# A helical minibinder against a Thermococcus DUF1884 protein

The target is a DUF1884 domain-containing protein from Thermococcus, possibly just one domain of it: MKNIEELKEVILKAIEELKKDDMNPDIMLAGPGFIEHARELLPSLGLKIYRIDELGYDAVIADSNYLSQIKKASRRISVEPFLEEERVWKELEKLDV

The starting design is a 66-residue minibinder with three helices: SEKIIEKVAEMLVEWLAEQSPEPMSPAERARLMESLKISLSPEVEEILENMTEEEIERFLEELENN

The two are predicted to dock like this:
Amino acid sequence: MKNIEELKEVILKAIEELKKDDMNPDIMLAGPGFIEHARELLPSLGLKIYRIDELGYDAVIADSNYLSQIKKASRRISVEPFLEEERVWKELEKLDV
Amino acid sequence: SEKIIEKVAEMLVEWLAEQSPEPMSPAERARLMESLKISLSPEVEEILENMTEEEIERFLEELENN
């Protein structure tokens, strides 16, 4: 994925926002599409990864100790914006000589 | 235990559906509910094992109040 550094920034921002809310994120629920495109980043995050097919290209980062307050204890992110950019780039490359 | 896991999963399904740009079908919601119950069961069991009775009561109260 061309935008892996931007994806990394999105993930780290979600973690940082949770920490600002006094959460300690320790799990990620991730769709197979998210995992496929974020694979090289996942080992370095220190999160337990659960594969949830229904999330597709999305993931939810959460603090498992505060699942009773999921709205405060989680953040949802997606790789779809980066996939749309990559698709457009590939089409432009085909036109380039 | 199982009731608590169901409540946690139910809250998460509703939260994810609210944030979805497209409406989730009843079938998609049911699949998501089941997947979340399976995945979160060990996490919920672990956190409950490490809680005092007072902490469990607060956890349950928070689940009911969202």
């Amino acid at each position: 994925m061309k935008n892996i550094e931007e994806l990394k920034e999105v993930i780290l921002k979600a973690i940082e926002e949770l920490k600002k809310d006094d959460m300690n994120p320790d799990i990620m629920l991730a769709g197979p599409g998210f995992i496929e495109h974020a694979r090289e980043l996942l080992p370095s995050l220190g999160l337990k990864i659960y594969r949830i097919d229904e999330l597709g290209y999305d993931a939810v980062i959460a603090d498992s100790n505060y699942l009773s307050q999921i709205k405060k204890a989680s953040r949802r992110i997606s790789v779809e914006p980066f996939l749309e950019e990559e698709r457009v780039w590939k089409e432009l490359e085909k036109l380039d000589v | 235990s199982e009731k608590i896991i169901e409540k946690v999963a139910e809250m998460l399904v509703e939260w994810l559906a609210e944030q979805s740009p497209e409406p989730m079908s009843p079938a998609e919601r049911a699949r998501l509910m089941e997947s979340l119950k399976i995945s979160l069961s060990p996490e919920v069991e672990e956190i409950l094992e490490n809680m005092t009775e007072e902490e469990i009561e607060r956890f349950l109260e928070e689940l009911e109040n969202n």

The site on the target combines strand residues (Ile27, Leu29, Tyr50, Val60 and Ser74 to Arg76), helical residues (Glu54, Leu55, Ile70 and Lys71) and loop residues (Ile52, Ser64, Asn65 and Leu67 to Gln69). The binder's first helix lies along Leu67, Ile70 and Arg76, its second crosses Glu54, Tyr50 and Ser64, and its third meets Ser68 and Gln69.

All structures and effects on binding here are computed, reflecting a prediction model's judgment of the interface rather than any measurement. Each trial makes substitutions in the incumbent, the best binder so far.

## Trial 1

E18P alters binder Glu18 in helix 1, which grazes target Lys71, and L63D alters Leu63 in helix 3, which rests against target Ser68. The pair ranks far worse and is dropped. No reliable bound arrangement emerges. Proline can break a helix, and aspartate puts charge where a nonpolar side chain sat, so either could be responsible.

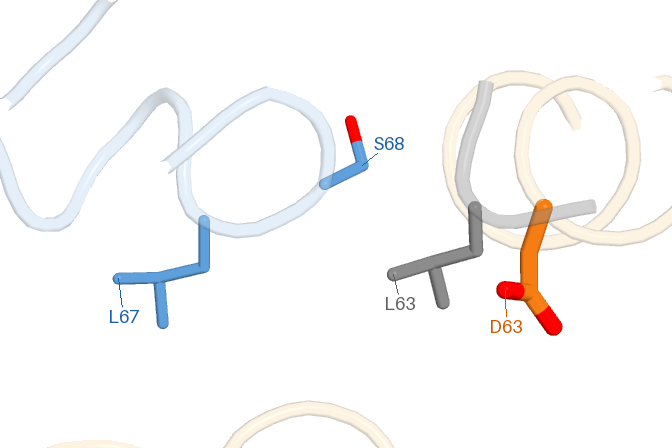
L63D near target Leu67 and Ser68, with the old side chain gray, the new one orange and target residues blue. These views use one predicted model apiece and draw its polar contacts as dashes; the description keeps to bonds found in a majority of the models.

## Trial 2

S39A and E43I both fall in helix 2. Binder Ser39 contacts target Tyr50. Glu43 lies against target Ile27, hydrogen-bonds to Tyr50 and Ser64 and forms a salt bridge with Lys48, but sits close to the like charge of Asp26.

The change is computed to be strongly favorable and gives a new incumbent. Ile43 leans on Tyr50, while Ala39 only brushes Tyr50 and Ile52. Removing charge repulsion and the cost of stripping water from polar groups may outweigh the lost bonds, though the credit cannot be divided between the substitutions.

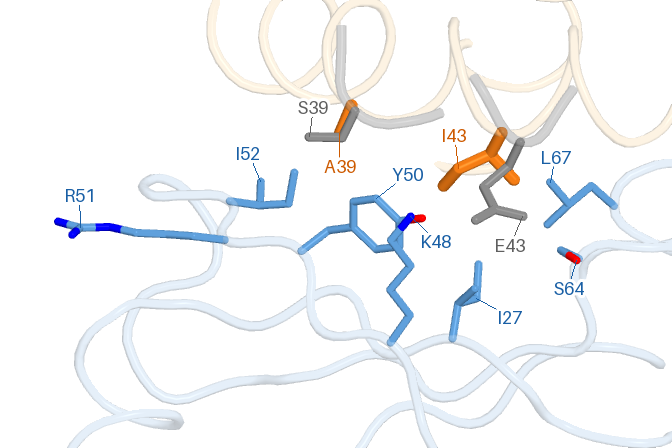
E43I and S39A with target Ile27, Lys48, Tyr50, Ile52 and Ser64.

## Trial 3

Q19G removes a helix 1 side chain that lies against target Arg76, and A30R changes a helix 2 residue with no lasting target contact. The variant ranks about level, so the incumbent stays. Gly19 hydrogen-bonds to Arg76 through its backbone, perhaps offsetting the lost side chain, and Arg30 remains out of contact.

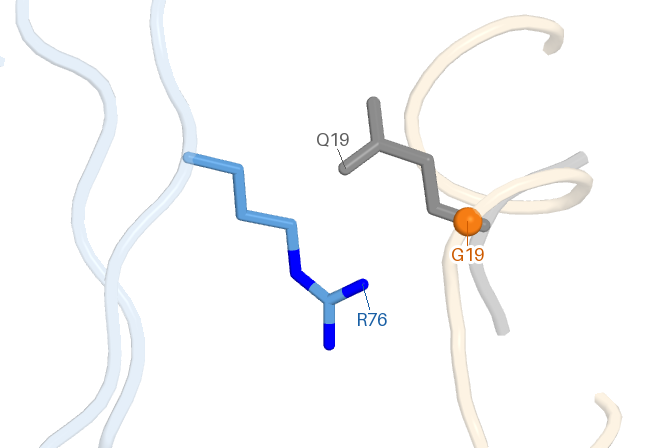
Q19G beside target Arg76.

## Trial 4

S35A replaces the helix 2 serine that hydrogen-bonds to target Glu54, while L63I reshapes the leucine against target Ser68. Together they rank worse and are discarded.

Both new residues keep their neighbors, but alanine cannot supply the hydrogen bond. Binder Trp15 also loses target Val60, and binder Glu62 loses its bond to target Gln69. The missing hydroxyl or isoleucine's branching near the backbone could be the cause.

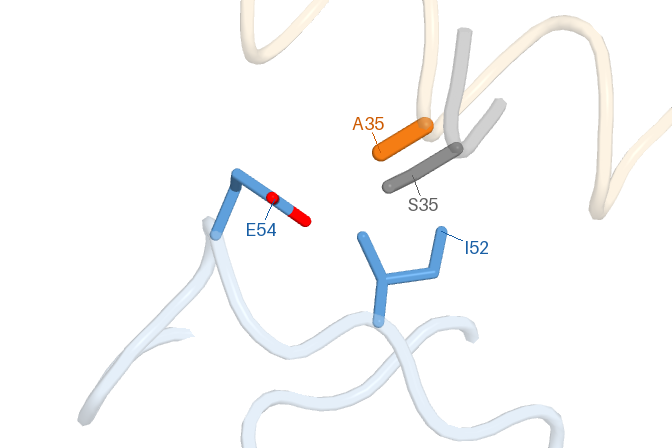
S35A with target Ile52 and Glu54.

## Trial 5

E57R in helix 3 and N66Q at the binder's C-terminus change residues that have no persistent contact with the target. The result ranks better and becomes the incumbent.

Gln66 hydrogen-bonds to the backbone of target Ser68 and Ile70 and nestles against Ser68 through Ile70. Its extra methylene plausibly brings the amide within reach. Arg57 stays off the interface, although its charge reversal could still contribute.

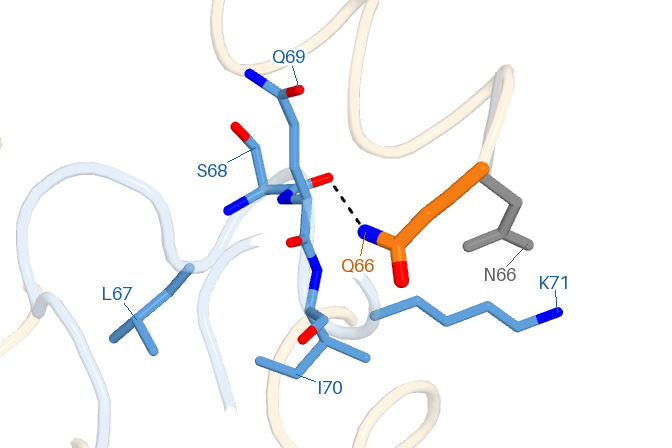
N66Q alongside target Leu67 through Lys71.

## Trial 6

I47V shortens the helix 2 residue touching target Ser64, and F59Y adds a hydroxyl to the helix 3 ring that covers target Leu67 and Ser68. This combination is computed to be unfavorable, and the incumbent stands.

Val47 meets target Asn65 instead, and Tyr59 keeps only Ser68. Binder Gln66 loses its hold on target Gln69 and Ile70. A more polar ring may sit poorly beside Leu67, but the valine is not ruled out.

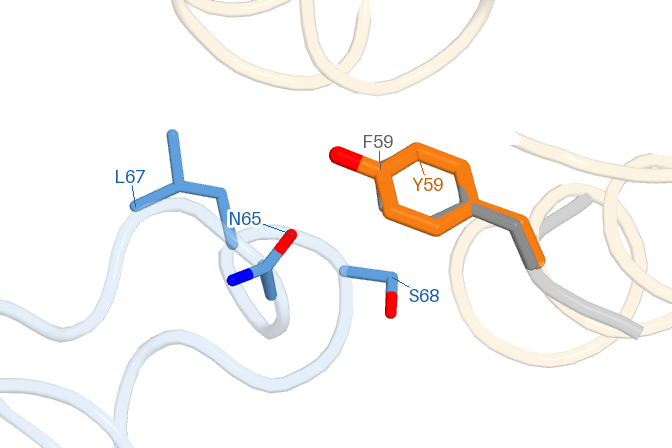
F59Y near target Asn65, Leu67 and Ser68.

## Trial 7

F59H changes only the binder phenylalanine over target Leu67 and Ser68. It ranks far worse and is set aside, with no dependable placement on the target. Histidine is smaller and more polar, suggesting that this position needs a broad nonpolar face, whether for the target's leucine or for the binder's own core.

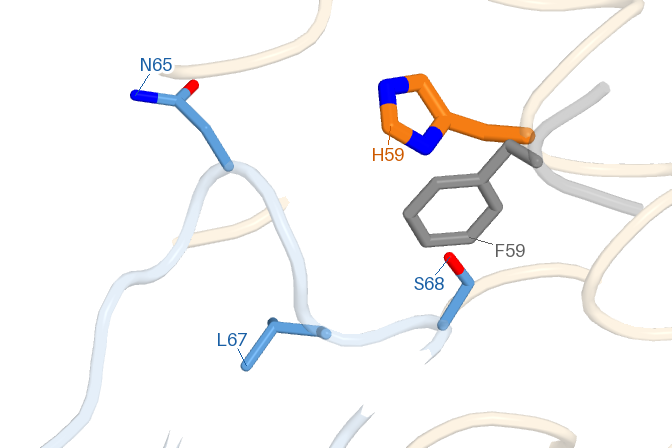
F59H with target Asn65, Leu67 and Ser68.

## Trial 8

Q19N shortens the binder glutamine that lies against target Arg76 and hydrogen-bonds to it in this incumbent. The substitution is computed to be unfavorable and is not kept.

Asn19 scarcely reaches the arginine. Length alone is no explanation, since glycine was tolerated alongside A30R. Asparagine may forfeit the side-chain bond without gaining the backbone bond that glycine made.

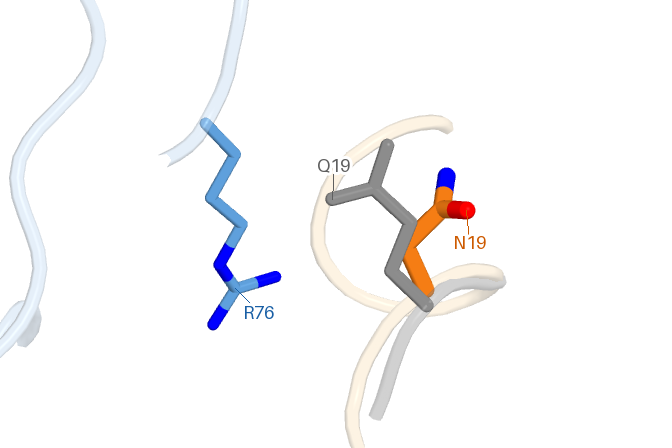
Q19N next to target Arg76.

## Trial 9

L32G removes the helix 2 leucine that contacts target Glu54. E62Q neutralizes the helix 3 glutamate that touches and hydrogen-bonds to target Ser68 and Gln69. The variant ranks far worse, leaving the incumbent in place.

The binder shifts on the target. Gly32 is out of contact, while Gln62 bonds to Ser68 and meets target Tyr66 instead of Gln69. Binder Arg31 and Leu36 lose their partners as other helix 2 residues gain contacts. Glycine may loosen that helix, or the altered bonding at position 62 may let the binder slide.

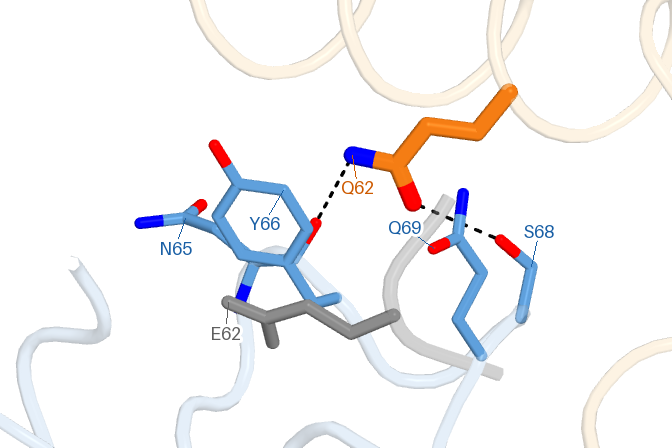
E62Q with target Asn65, Tyr66, Ser68 and Gln69, the old binder superimposed on the new pose.

## Trial 10

V8W and L12Y put aromatic rings into helix 1, where binder Val8 touches target Leu67 and Leu12 touches target Ile70. The pair is computed to be strongly unfavorable and is dropped.

Trp8 bonds to the backbone of Leu67, and Tyr12 spans Leu67, Ile70 and Ser74, bonding to the serine. However, binder Phe59 loses target Leu67, and binder Glu62 loses target Gln69. The added bulk may push helix 3 away, so new contacts need not mean a better predicted interface.

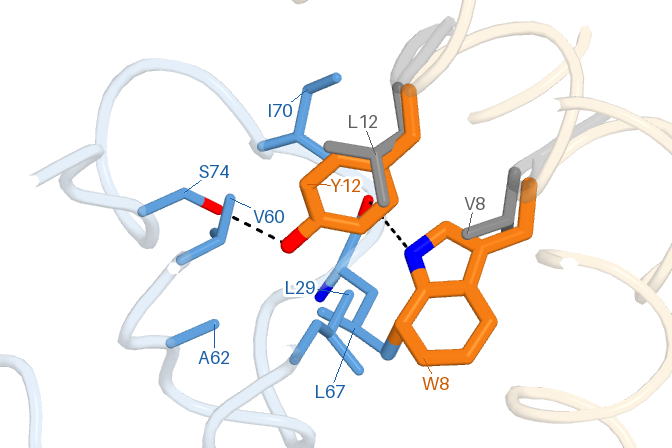
L12Y and V8W among target Leu29, Val60, Leu67, Ile70 and Ser74.

## Trial 11

I47L exchanges the binder isoleucine beside target Ser64 for its isomer. The effect is computed to be roughly neutral, and the incumbent is retained. Leu47 contacts target Asn65 instead, suggesting that this polar edge accepts either shape.

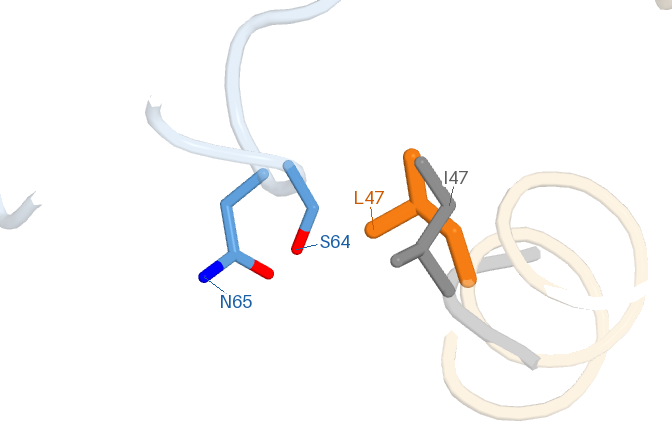
I47L beside target Ser64 and Asn65.

## Trial 12

L12M replaces the helix 1 leucine that rests against target Ile70. It ranks better and is carried forward as the incumbent. Met12 keeps Ile70 and also reaches target Leu29. Its long, flexible, unbranched chain probably extends into this hydrophobic patch without crowding its neighbors.

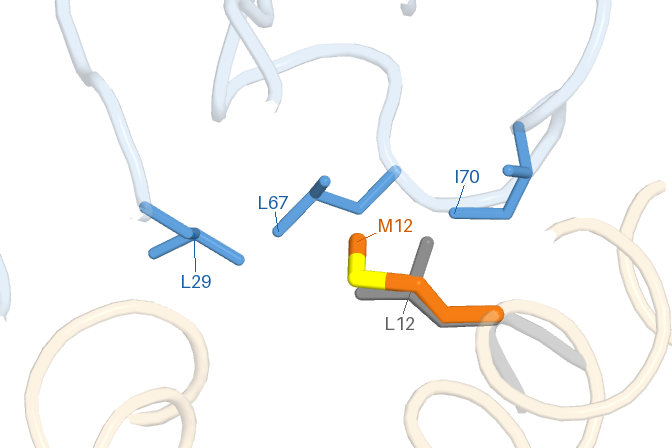
L12M with target Leu29, Leu67 and Ile70.

## Trial 13

L63F enlarges the binder leucine against target Ser68. This substitution ranks far worse and is rejected. Phe63 still touches Ser68, but binder Phe59 loses target Leu67, and binder Gln66 slips off target Ile70. Leucine's particular shape seems to help seat the end of helix 3.

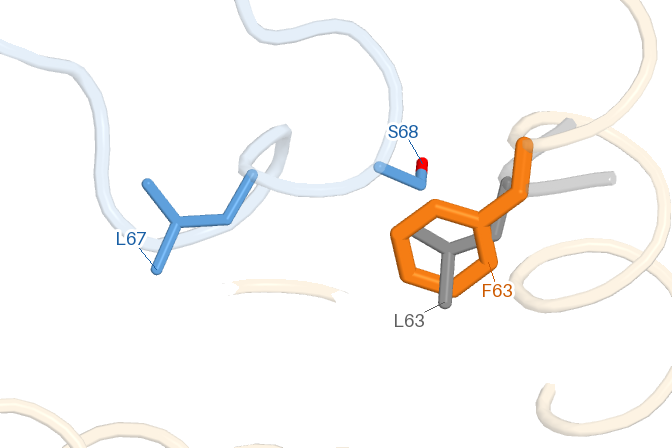
L63F near target Leu67 and Ser68.

## Trial 14

M12A trims the binder methionine spanning target Leu29 and Ile70, while L40F enlarges a helix 2 leucine that only skims target Leu29 and Leu67. The combination is computed to be unfavorable, so the incumbent remains.

Phe40 now presses against both leucines, but Ala12 hardly meets Ile70. Despite some gains elsewhere, binder Trp15 loses target Arg75 and Arg76, and binder Gln66 loses target Gln69. Bulk supplied from helix 2 apparently cannot replace the methionine, or brings a cost of its own.

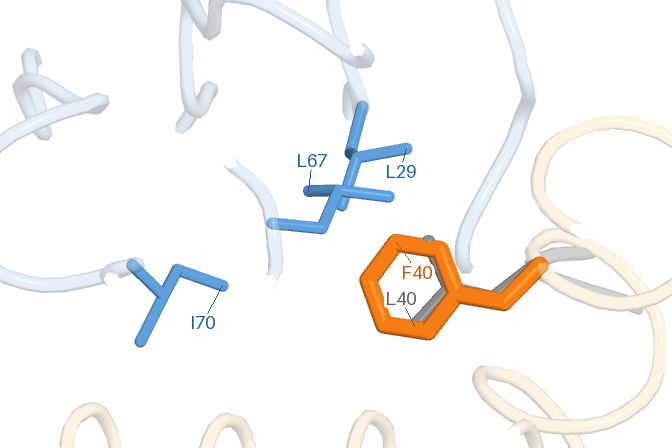
L40F with target Leu29, Leu67 and Ile70.

## Trial 15

F59L and L63I alter neighbors in helix 3, where binder Phe59 covers target Leu67 and Ser68, and Leu63 also meets Ser68. Together they rank far worse and are discarded.

Ile63 retains Ser68, but Leu59 only grazes it and misses Leu67. Binder Glu62 and Gln66 both lose packing against target Gln69. Hydrophobicity alone seems insufficient here, although neither substitution is isolated.

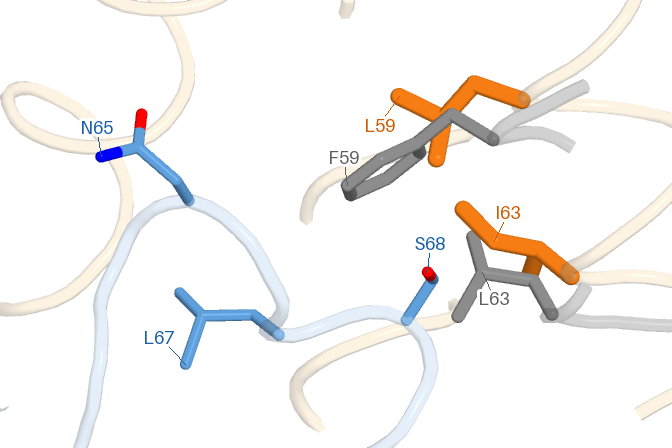
F59L and L63I with target Asn65, Leu67 and Ser68.

## Trial 16

L40M and L63M put methionine in place of binder Leu40, in light contact with target Leu29 and Leu67, and binder Leu63, against target Ser68. The outcome is computed to be strongly unfavorable, and neither is kept.

Met40 contacts Leu67 and Met63 keeps Ser68. Binder Met11 gains target Ser68 and Ile70, while binder Gln66 loses Ile70. These modest changes do not explain so large a drop.

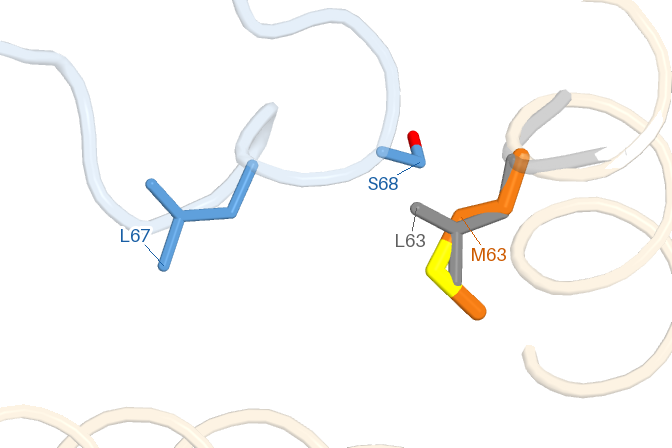
L63M beside target Leu67 and Ser68.

## Trial 17

L32E places a charge on the binder residue touching target Glu54, and E62Y replaces the binder glutamate bonded to target Ser68 and Gln69. The variant ranks far worse, and the incumbent holds.

No convincing complex is predicted. Glu32 might repel the target's glutamate, and a tyrosine ring may be unable to reproduce the bonds at position 62.

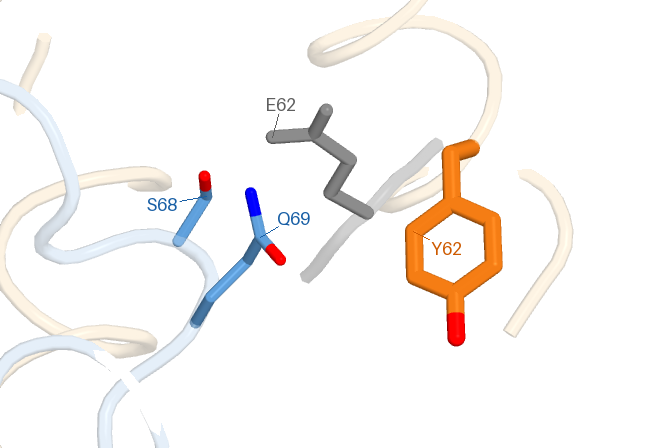
E62Y with target Ser68 and Gln69, the variant superimposed on the earlier design's pose.

## Trial 18

M12I introduces branching where binder Met12 reaches target Leu29 and Ile70. A39Y enlarges the binder alanine that brushes target Tyr50 and Ile52. Computed to be strongly unfavorable, the pair is dropped.

The binder's position on the target becomes uncertain. Isoleucine may lack methionine's reach, or tyrosine may be too large for the gap beneath helix 2.

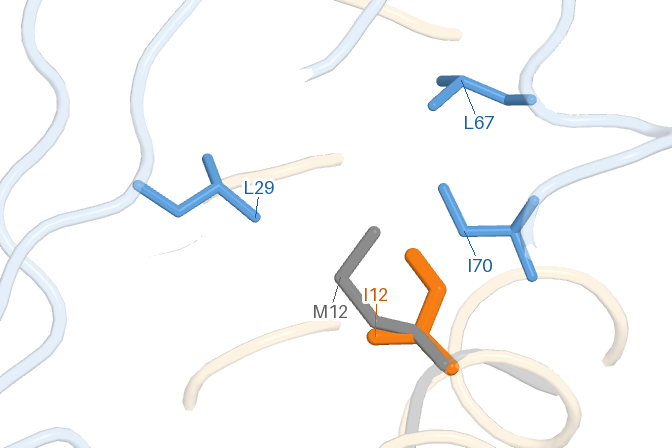
M12I with target Leu29, Leu67 and Ile70.

## The final design

The best design overall is the incumbent from trial 12: SEKIIEKVAEMMVEWLAEQSPEPMSPAERARLMESLKIALSPIVEEILENMTEEEIRRFLEELENQ

It carries L12M, S39A, E43I, E57R and N66Q, ranks far better than the start, and has a confidently predicted interface.

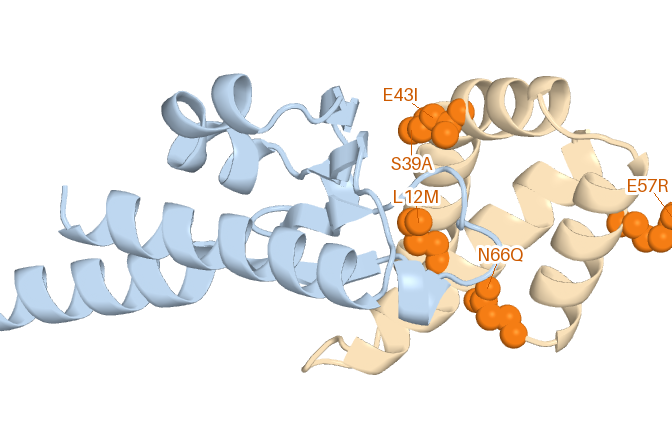
The final complex, with the target pale blue, the binder pale orange and side chains that differ from the start as orange spheres.

## What this target wants

Along helix 1, the predictions favor a flexible hydrophobic side chain at binder position 12, with methionine reaching target Leu29 and Ile70. Binder Val8 meets target Leu67, Trp15 spreads across target Val60, Ile70, Lys71 and Ser74 to Arg76, and Leu16 contacts target Leu55 and Arg76. Trp15 and Leu16 are never varied, so their importance is inferred from contacts alone. At position 19, glutamine is preferred to asparagine.

On helix 2, the favored pairing near target Tyr50 is a small Ala39 with a nonpolar Ile43. Binder Leu32 and the hydroxyl of Ser35 face target Glu54, and position 47 accepts isoleucine or leucine.

The target's Leu67 to Ile70 stretch appears to demand a close fit. The predictions favor binder Phe59 and Leu63 for packing, with Glu62 and Gln66 supplying hydrogen bonds. Every variant that changes position 59, 62 or 63 ranks worse, though only F59H and L63F are tested alone.

The predictions argue against a polar ring at 59, extra bulk at 63 and paired aromatics at 8 and 12. With less certainty, they also discourage helix-breaking residues at 18 or 32, a large ring at 39 and acidic side chains facing target Asp26 or Glu54.